An isoleucine on the last strand of the target, a phosphoesterase from the candidate phyla of bacteria, offers a greasy patch among acidic neighbors. An 86-residue minibinder starts out with a helix and a strand against this site.

Target sequence: MKIGIISDTHDHRNYVKKAMEIFSNEGCSWVLHAGDYVAPFIIEDMKKFKFSFIGVFGNNDGEKEGLINAVSGFGQIEPSPYSFILNDKKFLLMHKPLKLEEKIGEYQIIIYGHTHKRLVEKKGNSLIINPGEACGWLFNQPSIAILDMENEEVIIIEL

Starting binder: MPSLVSVLFQVMREMRRARRRGRRALSVASVVAAVRRMLRPFSRRYRVSYYLTSSGTIIFIVRRRGRGRRRRRRRRRAIIFQIPLR

Modelled complex:
């Protein structure tokens, strides 16, 4: 099982479409979004592909009703932080990495956004992932991540 | 023919297995040699570079080889993965 991980898309529709194509071509069955969409049309671009989807809201997501309506029937977007079980692993999906050190060991996979800076780090039993900014607006290094659940391995892919 | 991404995951699995079999950390030289060997089918189109972090992890950067007017300005896309030595 492969999981596509994307964050901080900030209305960059072309990079979102490219990211979805990469996830589809690499056989991802799930997409996780760590927040800052910002407009609902980002969701419409993702719905054109057949993924299971979980997201959280970011600090710039003011159109929450629009985002919830857009994701209906496709997946869900929840307040950050949001925990769930996927493939027998405990996930924590958040936008801001608040109290991150306190989460180490409790969750097997921790995903966050907000900083726009890529990170892949193993601390104790927790694998911590920031896919970077998909938008490229802040650092001009647009990126996504793919998680392979078989061995908990992560690859970062620039857009 | 398998995609570059699928081969990179295979590389990472093989290095994890090697780490688990040994009583000592993997050497930088042995990991770099193994990664380059496994990525040899892609070497015409891709360049592999790496660096070592202070925590004992090798960060690998796989970039398409650039040519002509689409070099640095178009930012050649990288694929990035890491191999812990321990």
């Amino acid at each position: 099982m492969k999981i596509g991980i994307i964050s901080d898309t900030h209305d960059h529709r072309n990079y979102v479409k490219k990211a979805m194509e990469i996830f589809s071509n690499e056989g991802c069955s799930w997409v996780l979004h760590a927040g800052d969409y910002v407009a609902p049309f980002i969701i419409e671009d993702m719905k054109k592909f057949k993924f299971s989807f979980i997201g959280v809201f970011g600090n710039n997501d003011g159109e929450k009703e629009g985002l919830i309506n857009a994701v209906s029937g496709f997946g869900q977007i929840e307040p950050s932080p949001y925990s769930f079980i996927l493939n027998d692993k405990k996930f924590l999906l958040m936008h801001k990495p608040l109290k991150l050190e306190e989460k180490i060991g409790e969750y097997q996979i921790i995903i966050y956004g907000h900083t726009h800076k890529r990170l892949v780090e193993k601390k104790g039993n927790s694998l911590i992932i920031n896919p970077g900014e998909a938008c490229g607006w802040l650092f001009n290094q647009p990126s996504i991540a793919i998680l392979d659940m078989e061995n908990e391995e992560v690859i970062i892919i620039e857009l | 023919m398998p995609s570059l991404v699928s081969v990179l995951f295979q590389v990472m699995r093989e290095m994890r297995r090697a780490r688990r079999r040994g009583r000592r950390a993997l050497s930088v030289a042995s990991v770099v040699a193994a990664v380059r060997r496994m990525l040899r089918p892609f070497s015409r189109r891709y360049r592999v570079s790496y660096y070592l972090t202070s925590s004992g992890t090798i960060i690998f950067i796989v970039r398409r080889r650039g040519r002509g007017r689409r070099r640095r300005r178009r930012r050649r896309r990288a694929i990035i993965f890491q191999i812990p030595l321990r």

All structures and binding effects here come from computation, and none has been measured. Mutations are always in the binder.

## Ser3, Val5, Met12 and Arg77

What should we expect from S3N, V5Y, M12H and R77Y? Ser3 hydrogen-bonds to the target's Glu26, Val5 rests against it, and Met12 covers target Glu153 and Ile155. Arg77 lies against target Glu158, Leu159 and the like-charged Lys18.

Predicted binding drops sharply, and no reliable pose emerges. Three new rings may crowd the interface, but we cannot single one out.

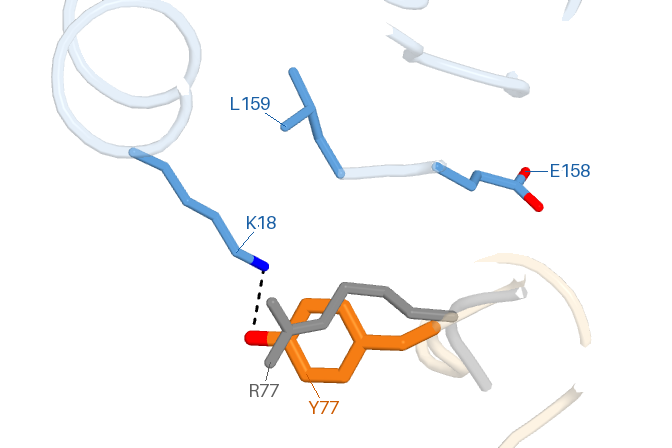
R77Y beside target Lys18, Glu158 and Leu159, with the old side chain gray, the new orange and the target's residues blue. In every panel, a dashed line is a polar contact in that particular model; the text follows the consensus of the predictions, so the two can differ.

## Arg16 and Ala78

How does a variant with R16Y and A78L compare with the starting binder? Arg16 touches target Asn151, while Ala78 pairs backbone to backbone with target Glu158.

It is predicted to bind worse. Tyr16 only grazes the target. Leu78 keeps the pairing, but the binder's Arg63 loses its salt bridge to Glu158, perhaps displaced by leucine's bulk.

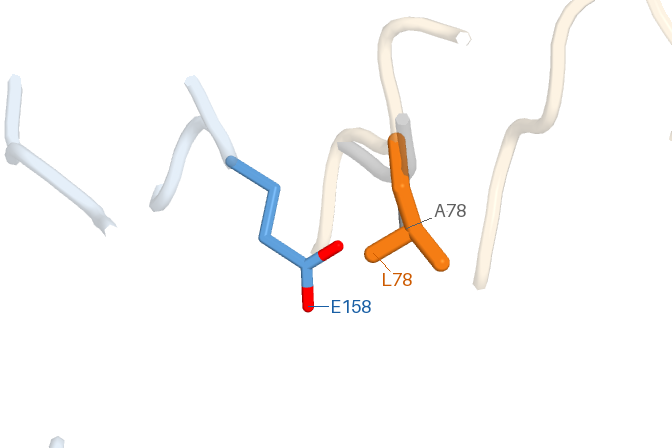
A78L beside target Glu158.

## Along the first helix

Are V5H, F9M, M12G and R16Y worth making? Val5, Met12 and Arg16 meet target Glu26, Glu153 and Asn151 respectively, and Phe9 nestles among target Lys2, Ile146, Asp148 and Ile155.

Probably not: a steep fall in binding is predicted, with no dependable pose. Giving up both the phenylalanine ring and the side chain at position 12 plausibly hollows out the helix's contact face.

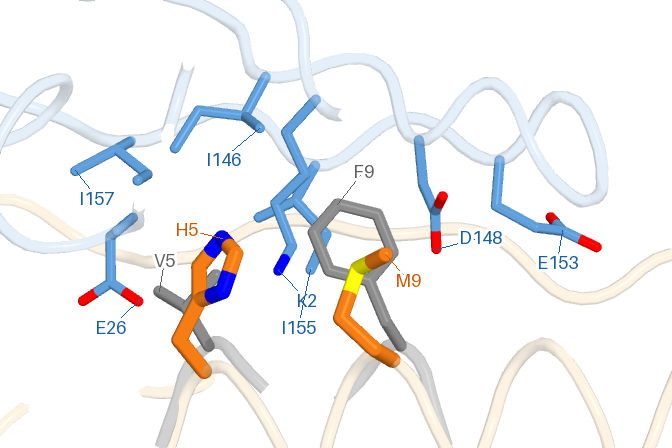
F9M and V5H overlaid near target Lys2, Glu26, Ile146, Asp148 and Ile155.

## Two loop arginines

What is the likely effect of R74W and R76P? Arg74 has no lasting contact, and Arg76 just brushes target Glu158.

Predicted binding improves, and this variant becomes the current lead. Trp74 lies against target Lys18, Ile22 and Leu159, Pro76 meets target Ile157, and the binder's Arg77 gains a backbone hydrogen bond to Glu158. Added nonpolar contact and a stiffer loop could both contribute.

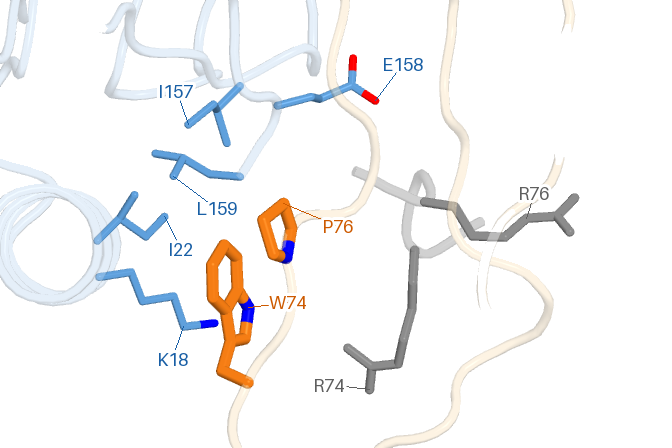
R74W and R76P near target Lys18, Ile22, Ile157 and Leu159.

## Three prolines and a glutamate

Following V5P, A25P, S54P and R75E, how does the binder compare with the current lead? Val5 touches target Glu26 and Ile155; the other three now hold no steady contact.

It is expected to bind better, so all four carry forward. Pro5 keeps valine's contacts, and Glu75 makes a backbone hydrogen bond with target Lys18, although the binder's Trp74 slips off Ile22 and Leu159. Prolines may stiffen the binder, and glutamate may suit the nearby lysine.

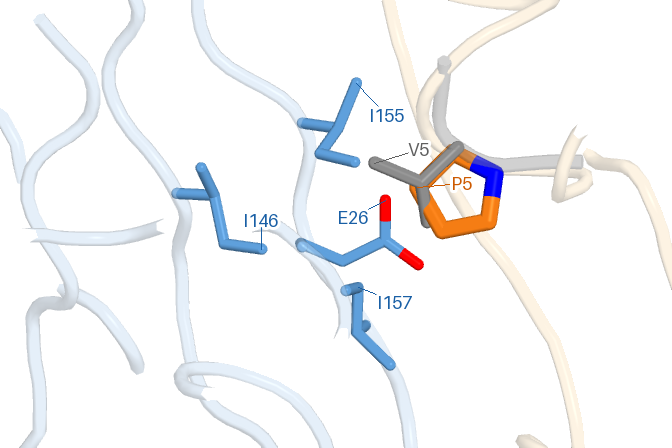
V5P near target Glu26, Ile155 and Ile157.

## Met12 and Arg63

Would M12R and R63Y pay off? Met12 rests on target Glu153, and Arg63 forms a salt bridge with target Glu158.

Probably not, as predicted binding falls a long way and the pose becomes uncertain. Tyrosine cannot supply the salt bridge, and arginine may fit poorly in methionine's place, despite the acid nearby.

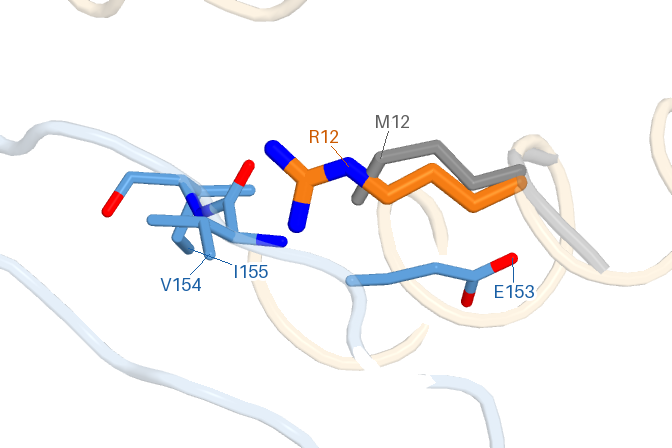
M12R overlaid near target Glu153, Val154 and Ile155.

## Arg71 and Trp74

What do we expect of R71E and W74H? Arg71 sits near the target's like-charged Lys18, and Trp74 now only skims the helix bearing that lysine.

Binding is probably unchanged, and the current lead stays. His74 hydrogen-bonds to target Glu21 and touches Asn25, while Glu71 scarcely reaches Lys18. These contacts may be too exposed to matter.

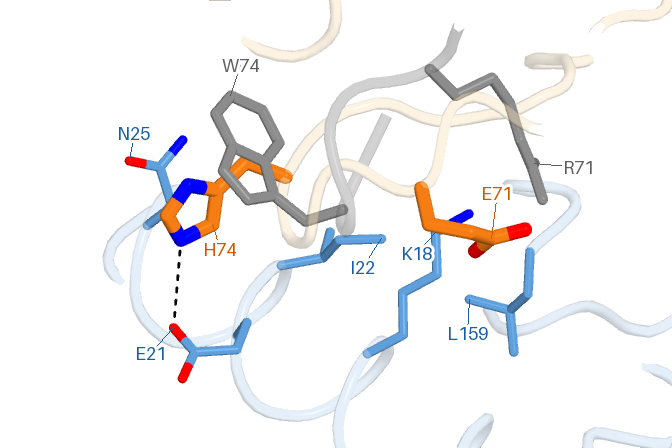
W74H and R71E near target Lys18, Glu21 and Asn25.

## Met1, Leu8 and Ser43

With M1S, L8V and S43A, where does the binder stand? Leu8 grazes target Ile155, and the other two have no regular partner.

It is predicted to bind better and becomes the current lead. Val8 still only grazes Ile155. The binder's Ile80 gains contact with target Glu158, but several other contacts fade, so the interface does not explain the gain.

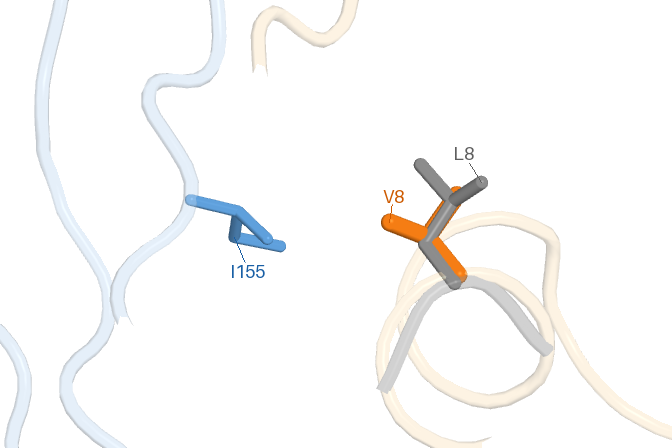
L8V beside target Ile155.

## Val35, Ile79 and Ile83

Is it worth trimming side chains with V35A, I79V and I83V? Only Ile79 steadily touches the target, at Ile155.

Probably not; binding is predicted to fall. Val79 still reaches Ile155, so the cost may lie in the binder's own packing around positions 35 and 83.

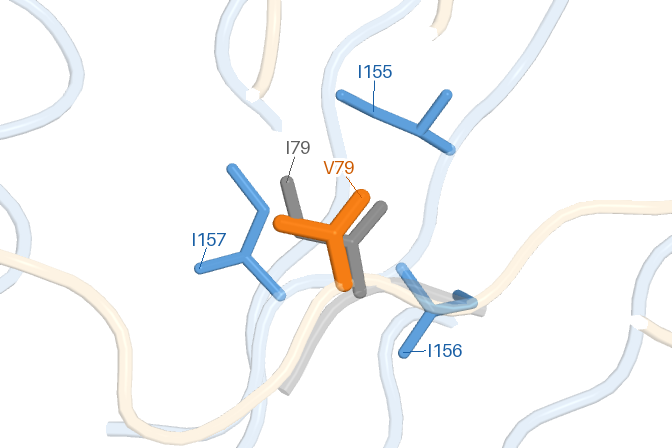
I79V near target Ile155, Ile156 and Ile157.

## Pro5, Arg73, Trp74 and Phe81

What should come of P5R, R73A, W74Y and F81I? Pro5 touches target Glu26, and Trp74 now rests on target Glu21 and Asn25. Arg73 brushes target Lys18, and Phe81 brushes Val154 and Ile155.

Predicted binding is greatly diminished. Arg5 gains a salt bridge to Glu26, and Tyr74 and Ile81 both make contact. Yet the binder's Ser3 loses its hydrogen bond to Glu26, and Arg13 its salt bridge to target Asp148. The long arginine may shift the helix, trading established bonds for a new one.

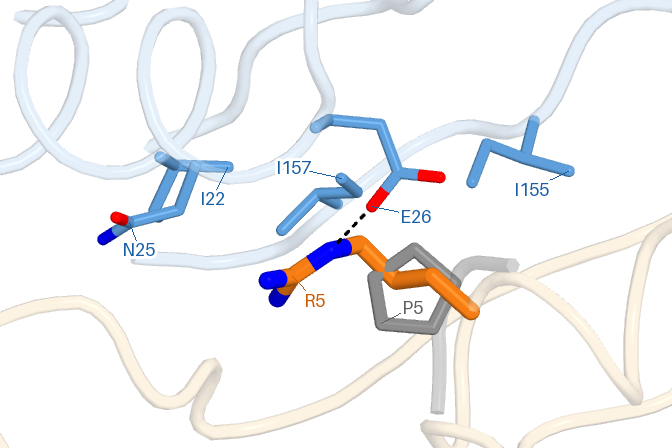
P5R near target Asn25, Glu26 and Ile155.

## Arg67 and Ile79

How do R67G and I79V compare with the current lead? Arg67 has no steady partner, and Ile79 leans on target Ile155.

The variant is expected to bind comparably and is not kept. Val79 preserves the contact, suggesting that either branched, nonpolar side chain serves.

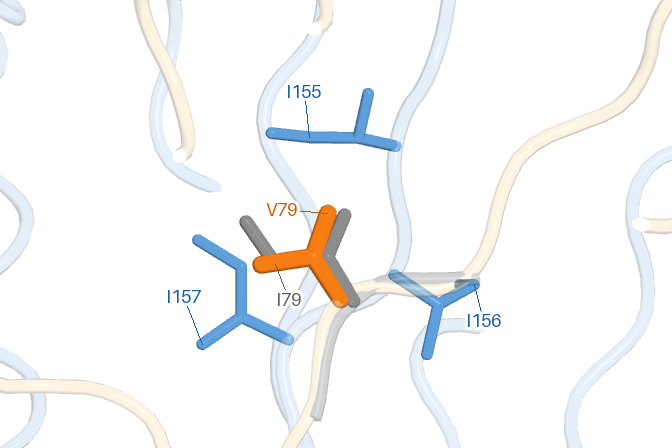
I79V beside target Ile155 and its strand neighbors.

## Pro5, Ile59, Trp74 and Pro76

Are P5V, I59V, W74R and P76A worthwhile? Pro5 meets target Glu26, Trp74 meets Glu21 and Asn25, and Pro76 meets Ile157. Ile59 makes no stable contact.

Not for binding: no change is expected, and the current lead stands. Val5 touches Glu26 and Ile155, Arg74 touches Glu21, and Ala76 barely reaches Ile157. Apparently neither proline nor the tryptophan is indispensable by now.

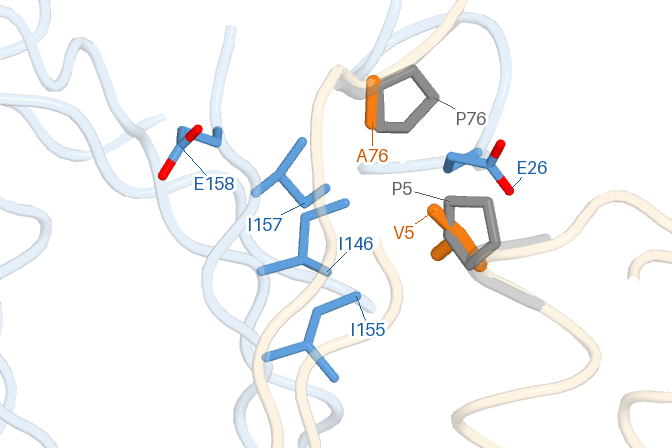
P5V and P76A near target Glu26, Ile155, Ile157 and Glu158.

## Ser6 and Ile79

What is the expected effect of S6A with I79V? Ser6 skims target Glu26, and Ile79 touches target Ile155.

Binding probably stays the same, so neither carries forward. Both replacements keep those contacts, suggesting that the serine's hydroxyl adds little.

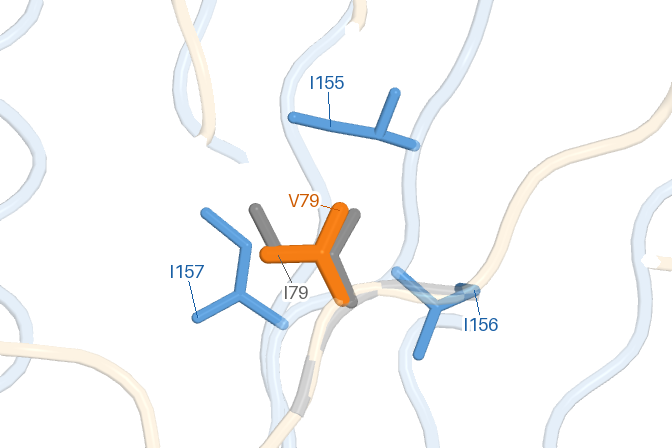
I79V against the target strand from Ile155 to Ile157.

## Ser3, Phe9, Met12 and Arg13

After S3P, F9R, M12D and R13E, how does the binder fare? Ser3 hydrogen-bonds to target Glu26, Phe9 sits against target Ile146 and Ile155, Met12 touches Glu153, and Arg13 pairs with Asp148.

It is predicted to bind far worse, with no trustworthy pose. Proline lacks serine's hydroxyl, arginine brings charge to a greasy patch, and two new acids face the target's acids. Any of these could contribute.

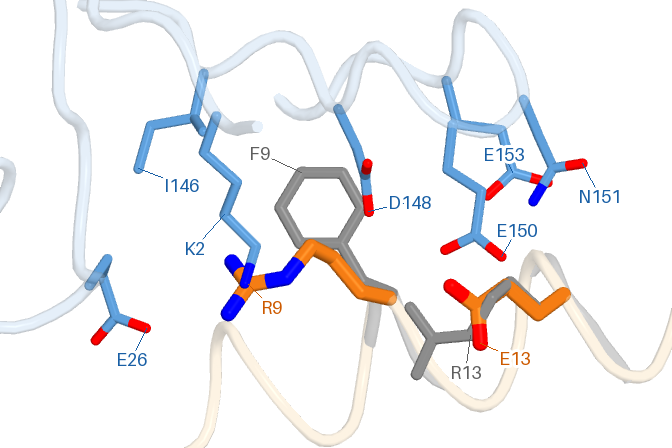
F9R and R13E overlaid near target Lys2, Ile146, Asp148 and Glu153.

## Gly56, Ile58 and Gly68

Is there anything to gain from G56E, I58V and G68V? None of these residues holds on to the target.

No change in binding is expected, and the current lead remains. The replacements make no steady contact either, which likely explains the tie.

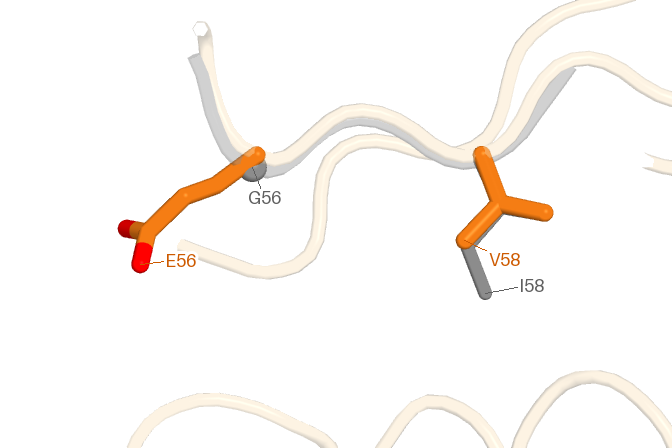
G56E and I58V, with no target residue close enough to draw.

## What the target wants

The best design carries M1S, V5P, L8V, A25P, S43A, S54P, R74W, R75E and R76P. It has a confident modelled interface and is predicted to bind far better than the start.

Final binder: SPSLPSVVFQVMREMRRARRRGRRPLSVASVVAAVRRMLRPFARRYRVSYYLTPSGTIIFIVRRRGRGRRRRRWEPRAIIFQIPLR

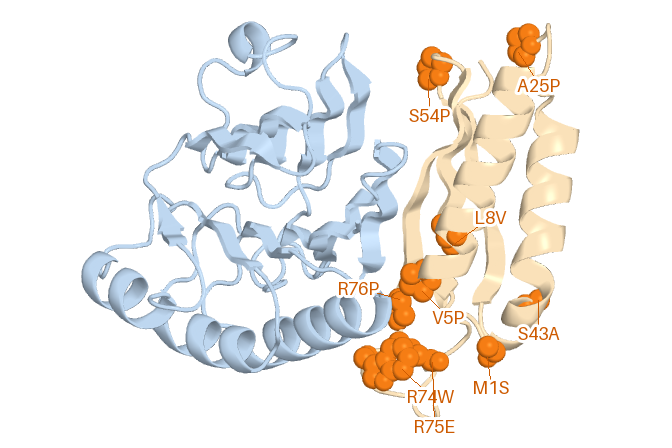
The final complex, with the target pale blue, the binder pale orange and side chains that differ from the start as orange spheres.

The predictions favor a binder helix that sets aromatic Phe9 against the target's Ile146 and Ile155, with flexible, nonpolar Met12 alongside. They also favor a binder strand whose residues 77, 78 and 80 pair with the target's backbone at Glu158 and Ile156, with small alanine at 78 and isoleucine or valine at 79. Around these, the binder's Ser3, Arg13 and Arg63 answer the target's acidic Glu26, Asp148 and Glu158.

Binder position 5 suits compact proline or valine, while loop position 74 accepts several side chains. The predictions argue against bulk at 5, acids facing the target's acids, and replacing Phe9 or Met12. Every variant that changes Met12 loses a reliable pose, but no mutation is tested alone, so these preferences remain inferences.